A phenylalanine sits on a helix of our target, with a methionine, a leucine and several charged side chains around it, and a stretch of loop completes the site. The target is a DUF4760 domain-containing protein from Paenibacillus, possibly just one domain of it.

Here is its sequence: MADAQWLGNAITALATISASALTFYGAYMISKNNQKNDNSKFQKQIEWEREKLEKEINRKEYIDKLKIYNKVLKVDGEVMIVTSYPEEFDFNNYHEKVRPLLFEEYHLLDQDIKVIVREIDGIIALCNFYEEVQKEHNEKLMKLYFKLLEKIDNHYKR

And here is our starting minibinder, 66 residues long: SEWLFRYLVRRQRQQATGDPEENDRRLLSYARLGVLYEADDDDEDDDEAEARAERIFLAMLAALAQ

Folding the sequences together gives this model.
Amino acid sequence: MADAQWLGNAITALATISASALTFYGAYMISKNNQKNDNSKFQKQIEWEREKLEKEINRKEYIDKLKIYNKVLKVDGEVMIVTSYPEEFDFNNYHEKVRPLLFEEYHLLDQDIKVIVREIDGIIALCNFYEEVQKEHNEKLMKLYFKLLEKIDNHYKR
Amino acid sequence: SEWLFRYLVRRQRQQATGDPEENDRRLLSYARLGVLYEADDDDEDDDEAEARAERIFLAMLAALAQ
């Protein structure tokens, strides 16, 4: 008689503990699942905000680059960097009017533009070091300057 | 190159004066710049380069007349 009642109480207690464990496990699994979903939505929102910021930065850098190219093309129309009769590269006009524009934000310039600017700087440095402008250096500078303008014009009008 | 040709014709239009001798002198100078830009330093001698400059000069005159 006492053993049967004790057994009934033990079965009830086990059933209650088991039901509580299942309820707790179910709540834990739901909570874990909700945390995954919230983290996924948050990661998507962060990614969207980052993409928006990157697009805004890229647009600003692109516009700033085109402003530089426009300023160079404008200066070329206002002063002579390559003269006519005689055909000469004007070092002062390039150094004072063109080069500062290119170096306002040099890192934004297209790579083909940067290469040409470095070549021009290299030849100018040779002319300054030897305190002489050889015919071949003058001709190379004029050719490089026209190449620079062509590349700028192609990037600007694209 | 076609780009430089059009660039130099445009500059000539902007710089043209009422003095035809000065305009022709400037345009011949531009034709010589065209030769320089297209030269890849081959065996073209001075006479061949000058003949090419004269052809470019005449082409630029024709373009200006349009």
């Amino acid at each position: 008689m006492a053993d049967a009642q004790w057994l009934g109480n033990a079965i009830t207690a086990l059933a209650t503990i088991s039901a509580s464990a299942l309820t707790f496990y179910g709540a834990y699994m739901i909570s874990k699942n909700n945390q995954k979903n919230d983290n996924s939505k948050f990661q998507k929102q962060i990614e969207w905000e980052r993409e928006k910021l990157e697009k805004e930065i890229n647009r600003k850098e692109y516009i700033d680059k085109l402003k530089i190219y426009n300023k160079v093309l404008k200066v070329d129309g206002e002063v002579m960097i390559v003269t006519s009769y005689p055909e000469e590269f004007d070092f002062n006009n390039y150094h004072e009017k063109v080069r500062p524009l290119l170096f306002e934000e040099y890192h934004l310039l297209d790579q083909d533009i940067k290469v040409i600017v470095r070549e021009i700087d290299g030849i100018i440095a040779l002319c300054n070091f030897y305190e002489e402008v050889q015919k071949e250096h003058n001709e190379k500078l004029m050719k490089l300057y026209f190449k620079l303008l062509e590349k700028i014009d192609n990037h600007y009008k694209r | 190159s076609e780009w430089l040709f059009r660039y130099l014709v445009r500059r000539q239009r902007q710089q043209a004066t009422g003095d035809p001798e000065e305009n022709d002198r400037r345009l011949l100078s531009y034709a010589r710049l065209g030769v320089l830009y297209e030269a890849d330093d081959d065996d073209e001698d001075d006479d061949e380069a000058e003949a090419r400059a004269e052809r470019i000069f005449l082409a630029m005159l024709a373009a200006l007349a349009q």

Every structure and outcome we discuss is a computer's prediction of the interface, and none is a laboratory measurement.

That phenylalanine is the target's Phe146. The binder meets it with Leu4 and Tyr7 from its first helix and Leu33 and Tyr37 from its second. Each candidate is made from the best design so far and compared with it. We call that design the reference.

We begin with glutamate in place of the binder's Gln15, tryptophan in place of Arg25 and asparagine in place of Leu33. The result is a large predicted loss. In the reference, Gln15 grazes the target's Met80, Arg25 lies against Tyr85, and Leu33 nestles among Val82, Glu87, Met142 and Phe146. The candidate cannot be placed reliably. A polar amide in that mostly oily pocket is suspect, but the mutations come together.

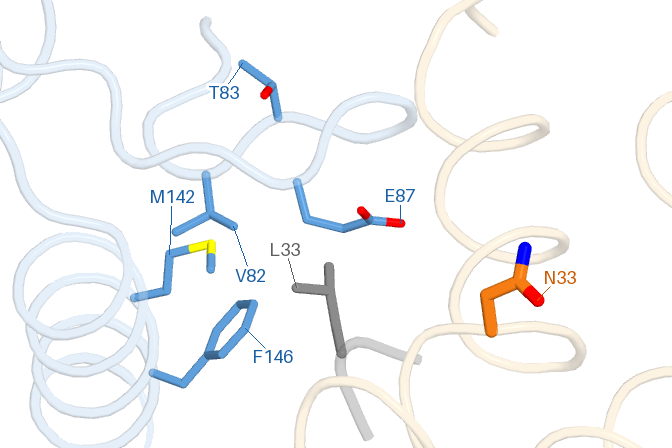
Asparagine (orange) in place of Leu33 (gray), overlaid on the earlier pose, with the target's Val82, Glu87, Met142 and Phe146 in blue. Each close-up shows one of several predicted models, with close polar atoms joined by dashes; the discussion ignores those that don't recur across predictions.

Next come arginine in place of Tyr7, histidine in place of Leu36 and glutamate in place of Asp40. Again the predicted loss is large. Tyr7 normally hydrogen-bonds to the target's Asp76 and rests against Phe146 and Leu149. Leu36 covers the target's Glu139 and Met142, while Asp40 pairs with Lys143. With no trustworthy pose, we cannot tell which mutation does the harm.

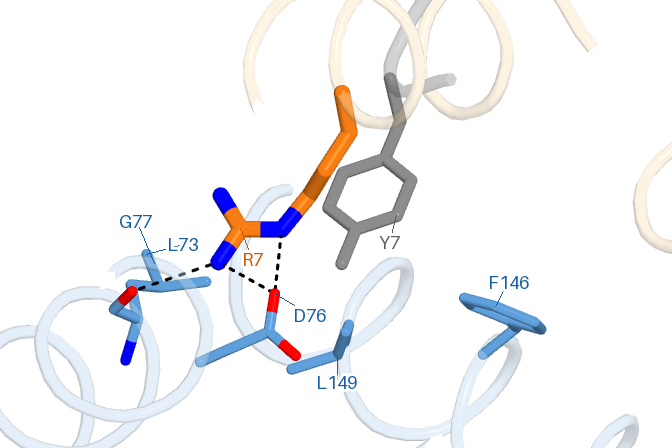
Arginine in place of Tyr7, with the target's Asp76, Phe146 and Leu149.

Valine in place of Arg11, phenylalanine in place of Tyr37 and glutamate in place of Ala39 together bring a large predicted loss. Valine cannot make Arg11's hydrogen bond to the backbone of the target's Asp76, and phenylalanine lacks the hydroxyl that Tyr37 offers to Glu150. Ala39 bonds to the target's Lys143 through its backbone. The new pose is too uncertain to show what survives.

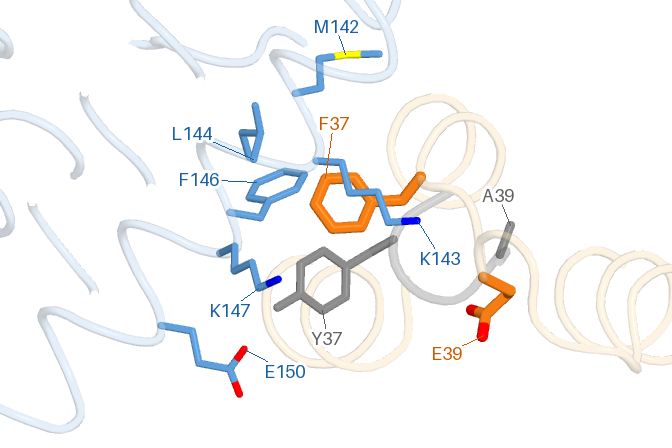
Phenylalanine in place of Tyr37 and glutamate in place of Ala39, overlaid on the earlier pose near the target's Lys143, Phe146 and Glu150.

Now take valine in place of Gly34, in the second helix. This gives a predicted gain, and the candidate becomes the reference. Neither residue touches the target consistently, and the binder's Leu36 even lets go of Met142, so the contacts don't explain it. Glycine is unusually flexible, and replacing it may steady the helix.

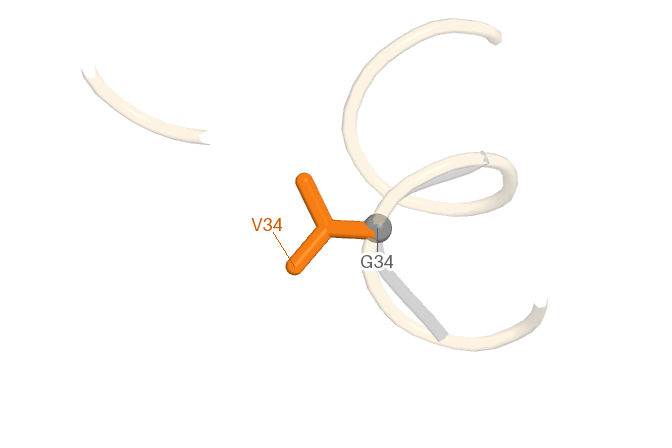
Valine in place of Gly34, with no target residue near enough to draw.

Lysine in place of Arg11 leaves the prediction essentially unchanged, so we keep arginine. In this reference, Arg11 forms a salt bridge with the target's Asp76 and hydrogen-bonds to the backbone at Asp76 and Val79. Lysine keeps the Asp76 interactions and drops the bond to Val79, which therefore looks dispensable.

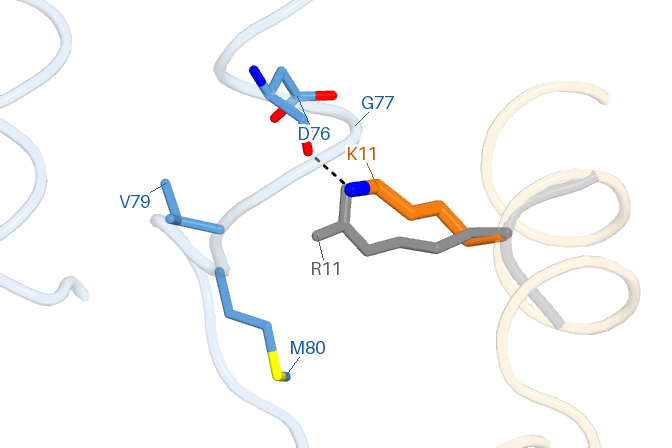
Lysine in place of Arg11, with the target's Asp76 and Val79.

With glutamate in place of Arg11, we get a predicted loss. The salt bridge and backbone hydrogen bonds disappear, and a negative charge now sits close to the target's negative Asp76. The binder's Leu36 regains Met142, but that does not compensate. Taken with the lysine result, this suggests a preference for a positively charged hydrogen-bond donor.

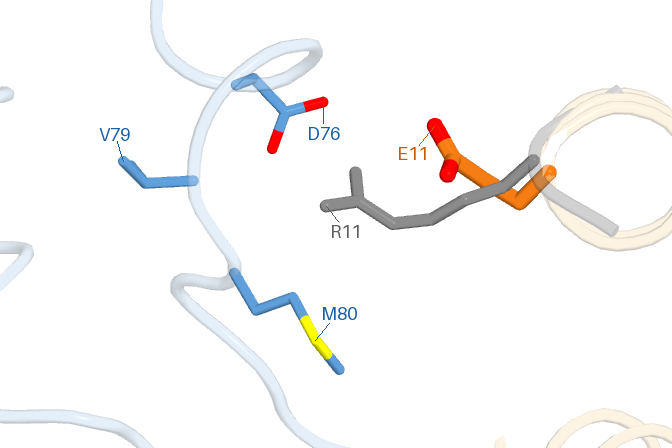
Glutamate in place of Arg11, with the target's Asp76, Val79 and Met80.

Lysine in place of Leu36 produces a large predicted loss. The leucine now lies against the target's Glu139 and Lys143, and lysine trades that packing for a salt bridge to Glu139. The binder's Tyr37 gains a hydrogen bond to the Glu139 backbone, but its Ser29 loses its packing against Ser84 and Glu87 and its bond to the Tyr85 backbone. The new pairing may pull the helix away from the target's loop.

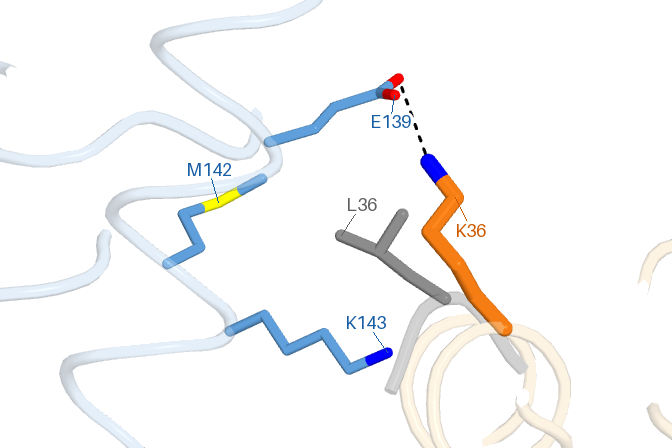
Lysine in place of Leu36, with the target's Glu139, Met142 and Lys143.

For leucine in place of Tyr37, the predicted loss is also large. Tyrosine spreads across the target's Lys143, Phe146 and Lys147 and hydrogen-bonds to Glu150. Leucine touches Met142, Lys143 and Phe146 but misses Lys147 and Glu150. The binder's Trp3 picks up Phe146, while Leu33 loses it, Ser29 loses packing on Glu87 and Leu36 leaves Lys143. Hydrophobicity alone seems insufficient, and the ring's reach, its hydroxyl or both probably matter.

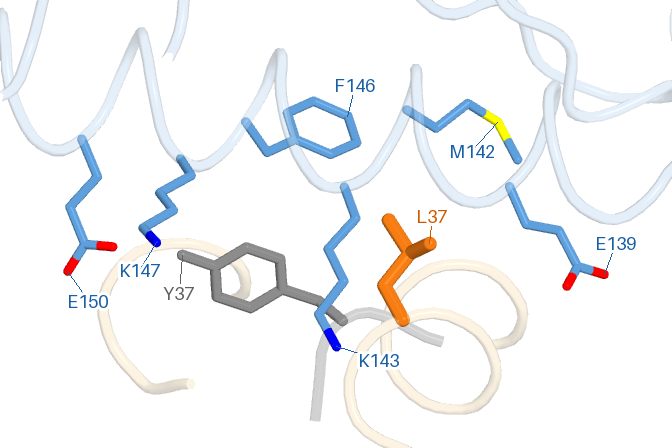
Leucine in place of Tyr37, with the target's Lys143, Phe146, Lys147 and Glu150.

Consider proline in place of Gln15, lysine in place of Arg25 and phenylalanine in place of Tyr30. We see a large predicted loss. Lysine still lies against the target's Tyr85 and adds a hydrogen bond to it, but position 15 leaves Met80 and position 30 leaves Ser84. The binder's Arg32 finds Glu87, and Leu36 shifts from Lys143 to Met142. Proline often disrupts helices, though we cannot single it out.

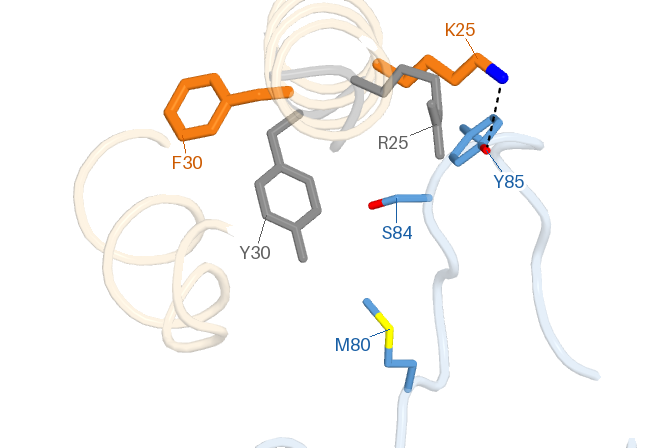
Lysine in place of Arg25 and phenylalanine in place of Tyr30, with the target's Met80, Ser84 and Tyr85.

Another candidate carries histidine in place of Trp3, tryptophan in place of Arg25 and asparagine in place of Tyr30. It takes a large predicted loss. Trp3 ordinarily covers the target's Leu149, Glu150 and Asp153 and hydrogen-bonds to that aspartate. Histidine offers less surface, and the contacts with Tyr85 and Ser84 are at stake too. No dependable pose emerges to separate these effects.

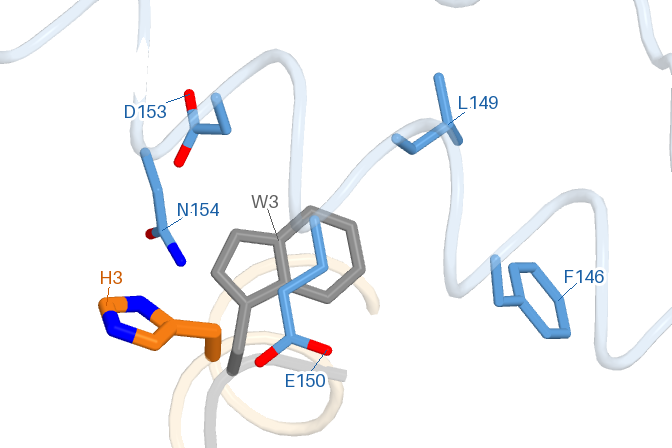
Histidine in place of Trp3, overlaid on the earlier pose beside the target's Leu149, Glu150 and Asp153.

Isoleucine in place of Arg25, threonine in place of Ser29 and histidine in place of Tyr37 add up to a large predicted loss. Isoleucine no longer holds the target's Tyr85. Threonine stays against Ser84 and Glu87, but swaps serine's hydrogen bonds to Glu87 and the Tyr85 backbone for one to the Ser84 backbone. Histidine only brushes Lys143, Phe146 and Lys147, without bonding to Glu150. Any of these could contribute.

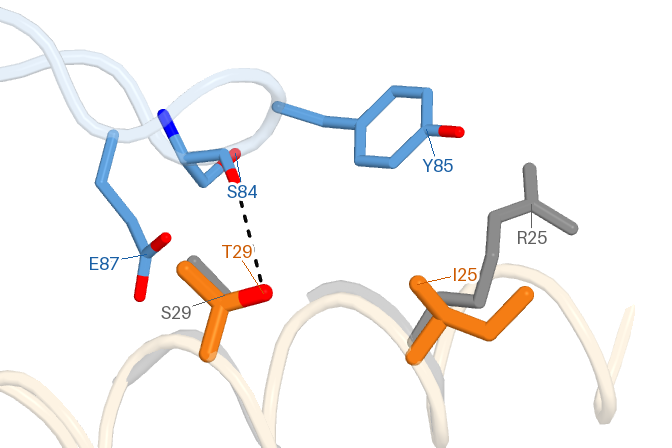
Threonine in place of Ser29 and isoleucine in place of Arg25, with the target's Ser84, Tyr85 and Glu87.

Alanine in place of Ser29, on its own, is a predicted loss. Alanine still touches the target's Glu87, but the packing against Ser84 goes, along with the hydrogen bonds to Glu87 and the Tyr85 backbone. Only a hydroxyl has been removed, so that group apparently helps fasten the helix to the target's loop.

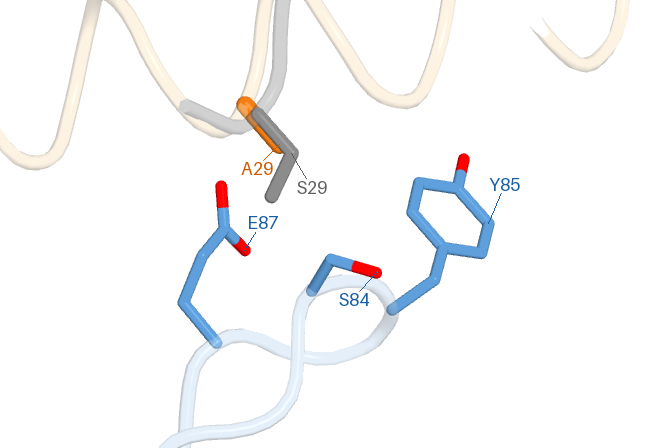
Alanine in place of Ser29, with the target's Ser84, Tyr85 and Glu87.

Putting methionine in place of Ala39, in the loop after the second helix, makes no real predicted difference, and the reference stands. Alanine here only skims the target's Lys143, whereas methionine hydrogen-bonds to it through the backbone. The longer side chain seems to find nothing useful to do.

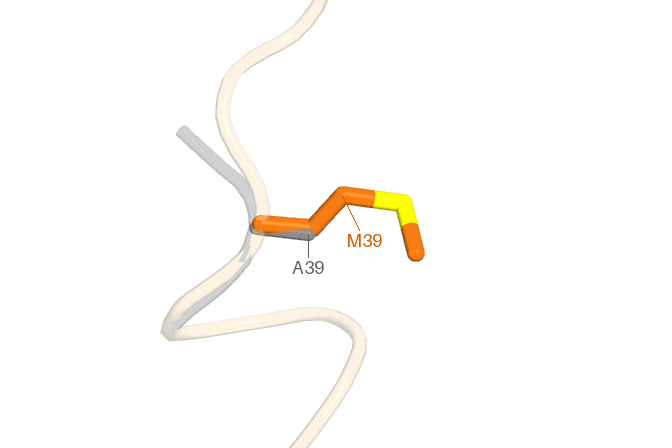
Methionine in place of Ala39, with no target residue close enough to show.

Then we have histidine in place of Ser29, glutamate in place of Tyr30 and glutamate in place of Leu33. A large predicted loss follows, with no convincing pose. Histidine may crowd the loop that serine bonds to, and position 30 gives up the ring that lay against the target's Ser84. Position 33 brings negative charge to an oily pocket bordered by the target's Glu87. These explanations remain entangled.

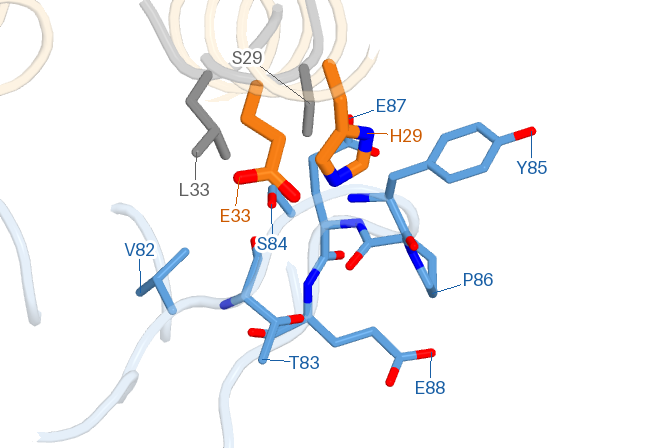
Glutamate in place of Leu33 and histidine in place of Ser29, overlaid on the earlier pose near the target's Val82, Ser84, Tyr85 and Glu87.

Tyrosine in place of Arg11, glutamate in place of Leu33 and phenylalanine in place of Tyr37 also give a large predicted loss. Together they remove the charge that pairs with the target's Asp76, the leucine beside Phe146 and the hydroxyl that reaches Glu150. Placement is again unreliable, so the blame cannot be divided.

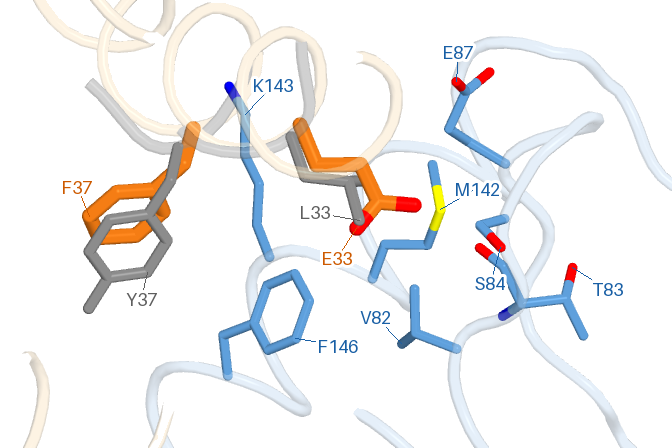
Glutamate in place of Leu33 and phenylalanine in place of Tyr37, overlaid on the earlier pose near the target's Val82, Glu87, Met142 and Phe146.

What about asparagine in place of Leu33 alone? The predicted loss is large. Asparagine keeps the target's Phe146 but loses Val82, Glu87 and Met142. Nearby, the binder's Ser29 loses its bond to the Tyr85 backbone and Tyr30 leaves Ser84. Leucine appears to bridge the target's loop and helix with nonpolar surface, which fits the losses in every candidate with asparagine or glutamate here.

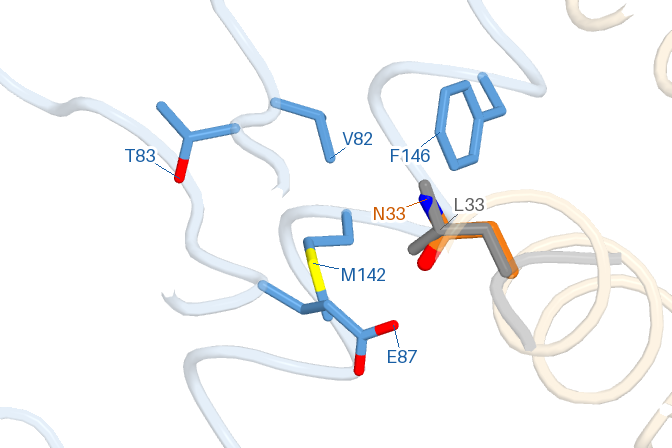
Asparagine in place of Leu33, with the target's Val82, Glu87, Met142 and Phe146.

Serine in place of Arg6 and alanine in place of Gln12, both in the first helix, come with glutamine in place of Leu58 in the third. They yield a predicted gain, and this candidate becomes the reference. None of these positions contacts the target steadily, before or after. The effect may run through the binder's own fold or surface, but the contacts don't say, and no single mutation earns the credit.

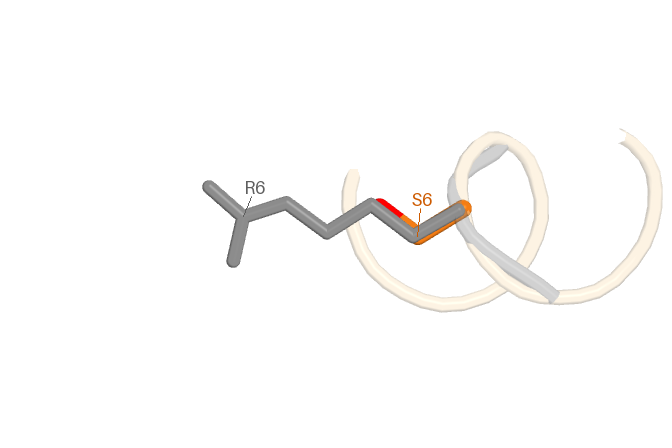
Serine in place of Arg6, with no target residue within drawing range.

With alanine in place of Arg25, the prediction stays about level, and we keep the reference. Arginine's packing against the target's Tyr85 disappears and alanine offers no replacement, so that contact seems to contribute little.

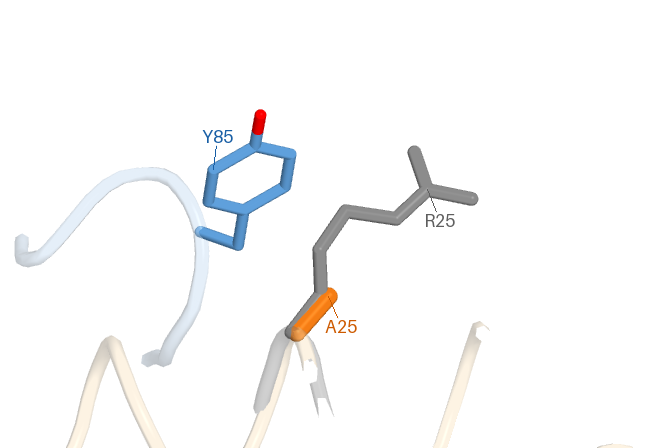
Alanine in place of Arg25, with the target's Tyr85.

Our best design, then, has serine in place of Arg6, alanine in place of Gln12, valine in place of Gly34 and glutamine in place of Leu58. It has a confidently modelled interface and shows a large predicted gain over the start.

Its sequence is: SEWLFSYLVRRARQQATGDPEENDRRLLSYARLVVLYEADDDDEDDDEAEARAERIFQAMLAALAQ

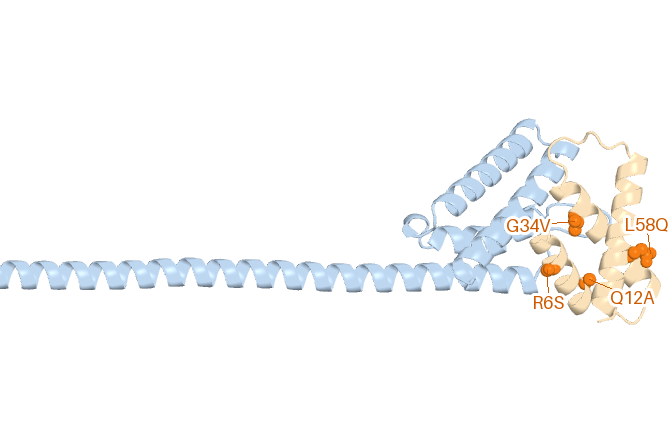
The whole final complex, with the target pale blue, the binder pale orange and the side chains that differ from the start as orange spheres.

So what does this target want? The predictions favor nonpolar and aromatic packing around its Phe146, edged with hydrogen bonds. On the binder, that means leucine at 33 to span Val82, Met142 and Phe146, tyrosine at 37 to reach Lys147 and Glu150, and leucine at 36 against Glu139 and Lys143. Serine suits position 29, facing the target's loop, and arginine or lysine suits position 11, facing Asp76. The binder's Trp3, Leu4, Tyr7 and Tyr30 also stay in the interface, though none is tested alone.

The predictions argue against a polar side chain at 33, leucine at 37, lysine at 36 despite its salt bridge, negative charge at 11 and loss of the hydroxyl at 29. They tolerate alanine at 25 and methionine at 39. Both predicted gains arise at positions without steady target contact, so the favored approach is to preserve the binding face and explore the residues that support it.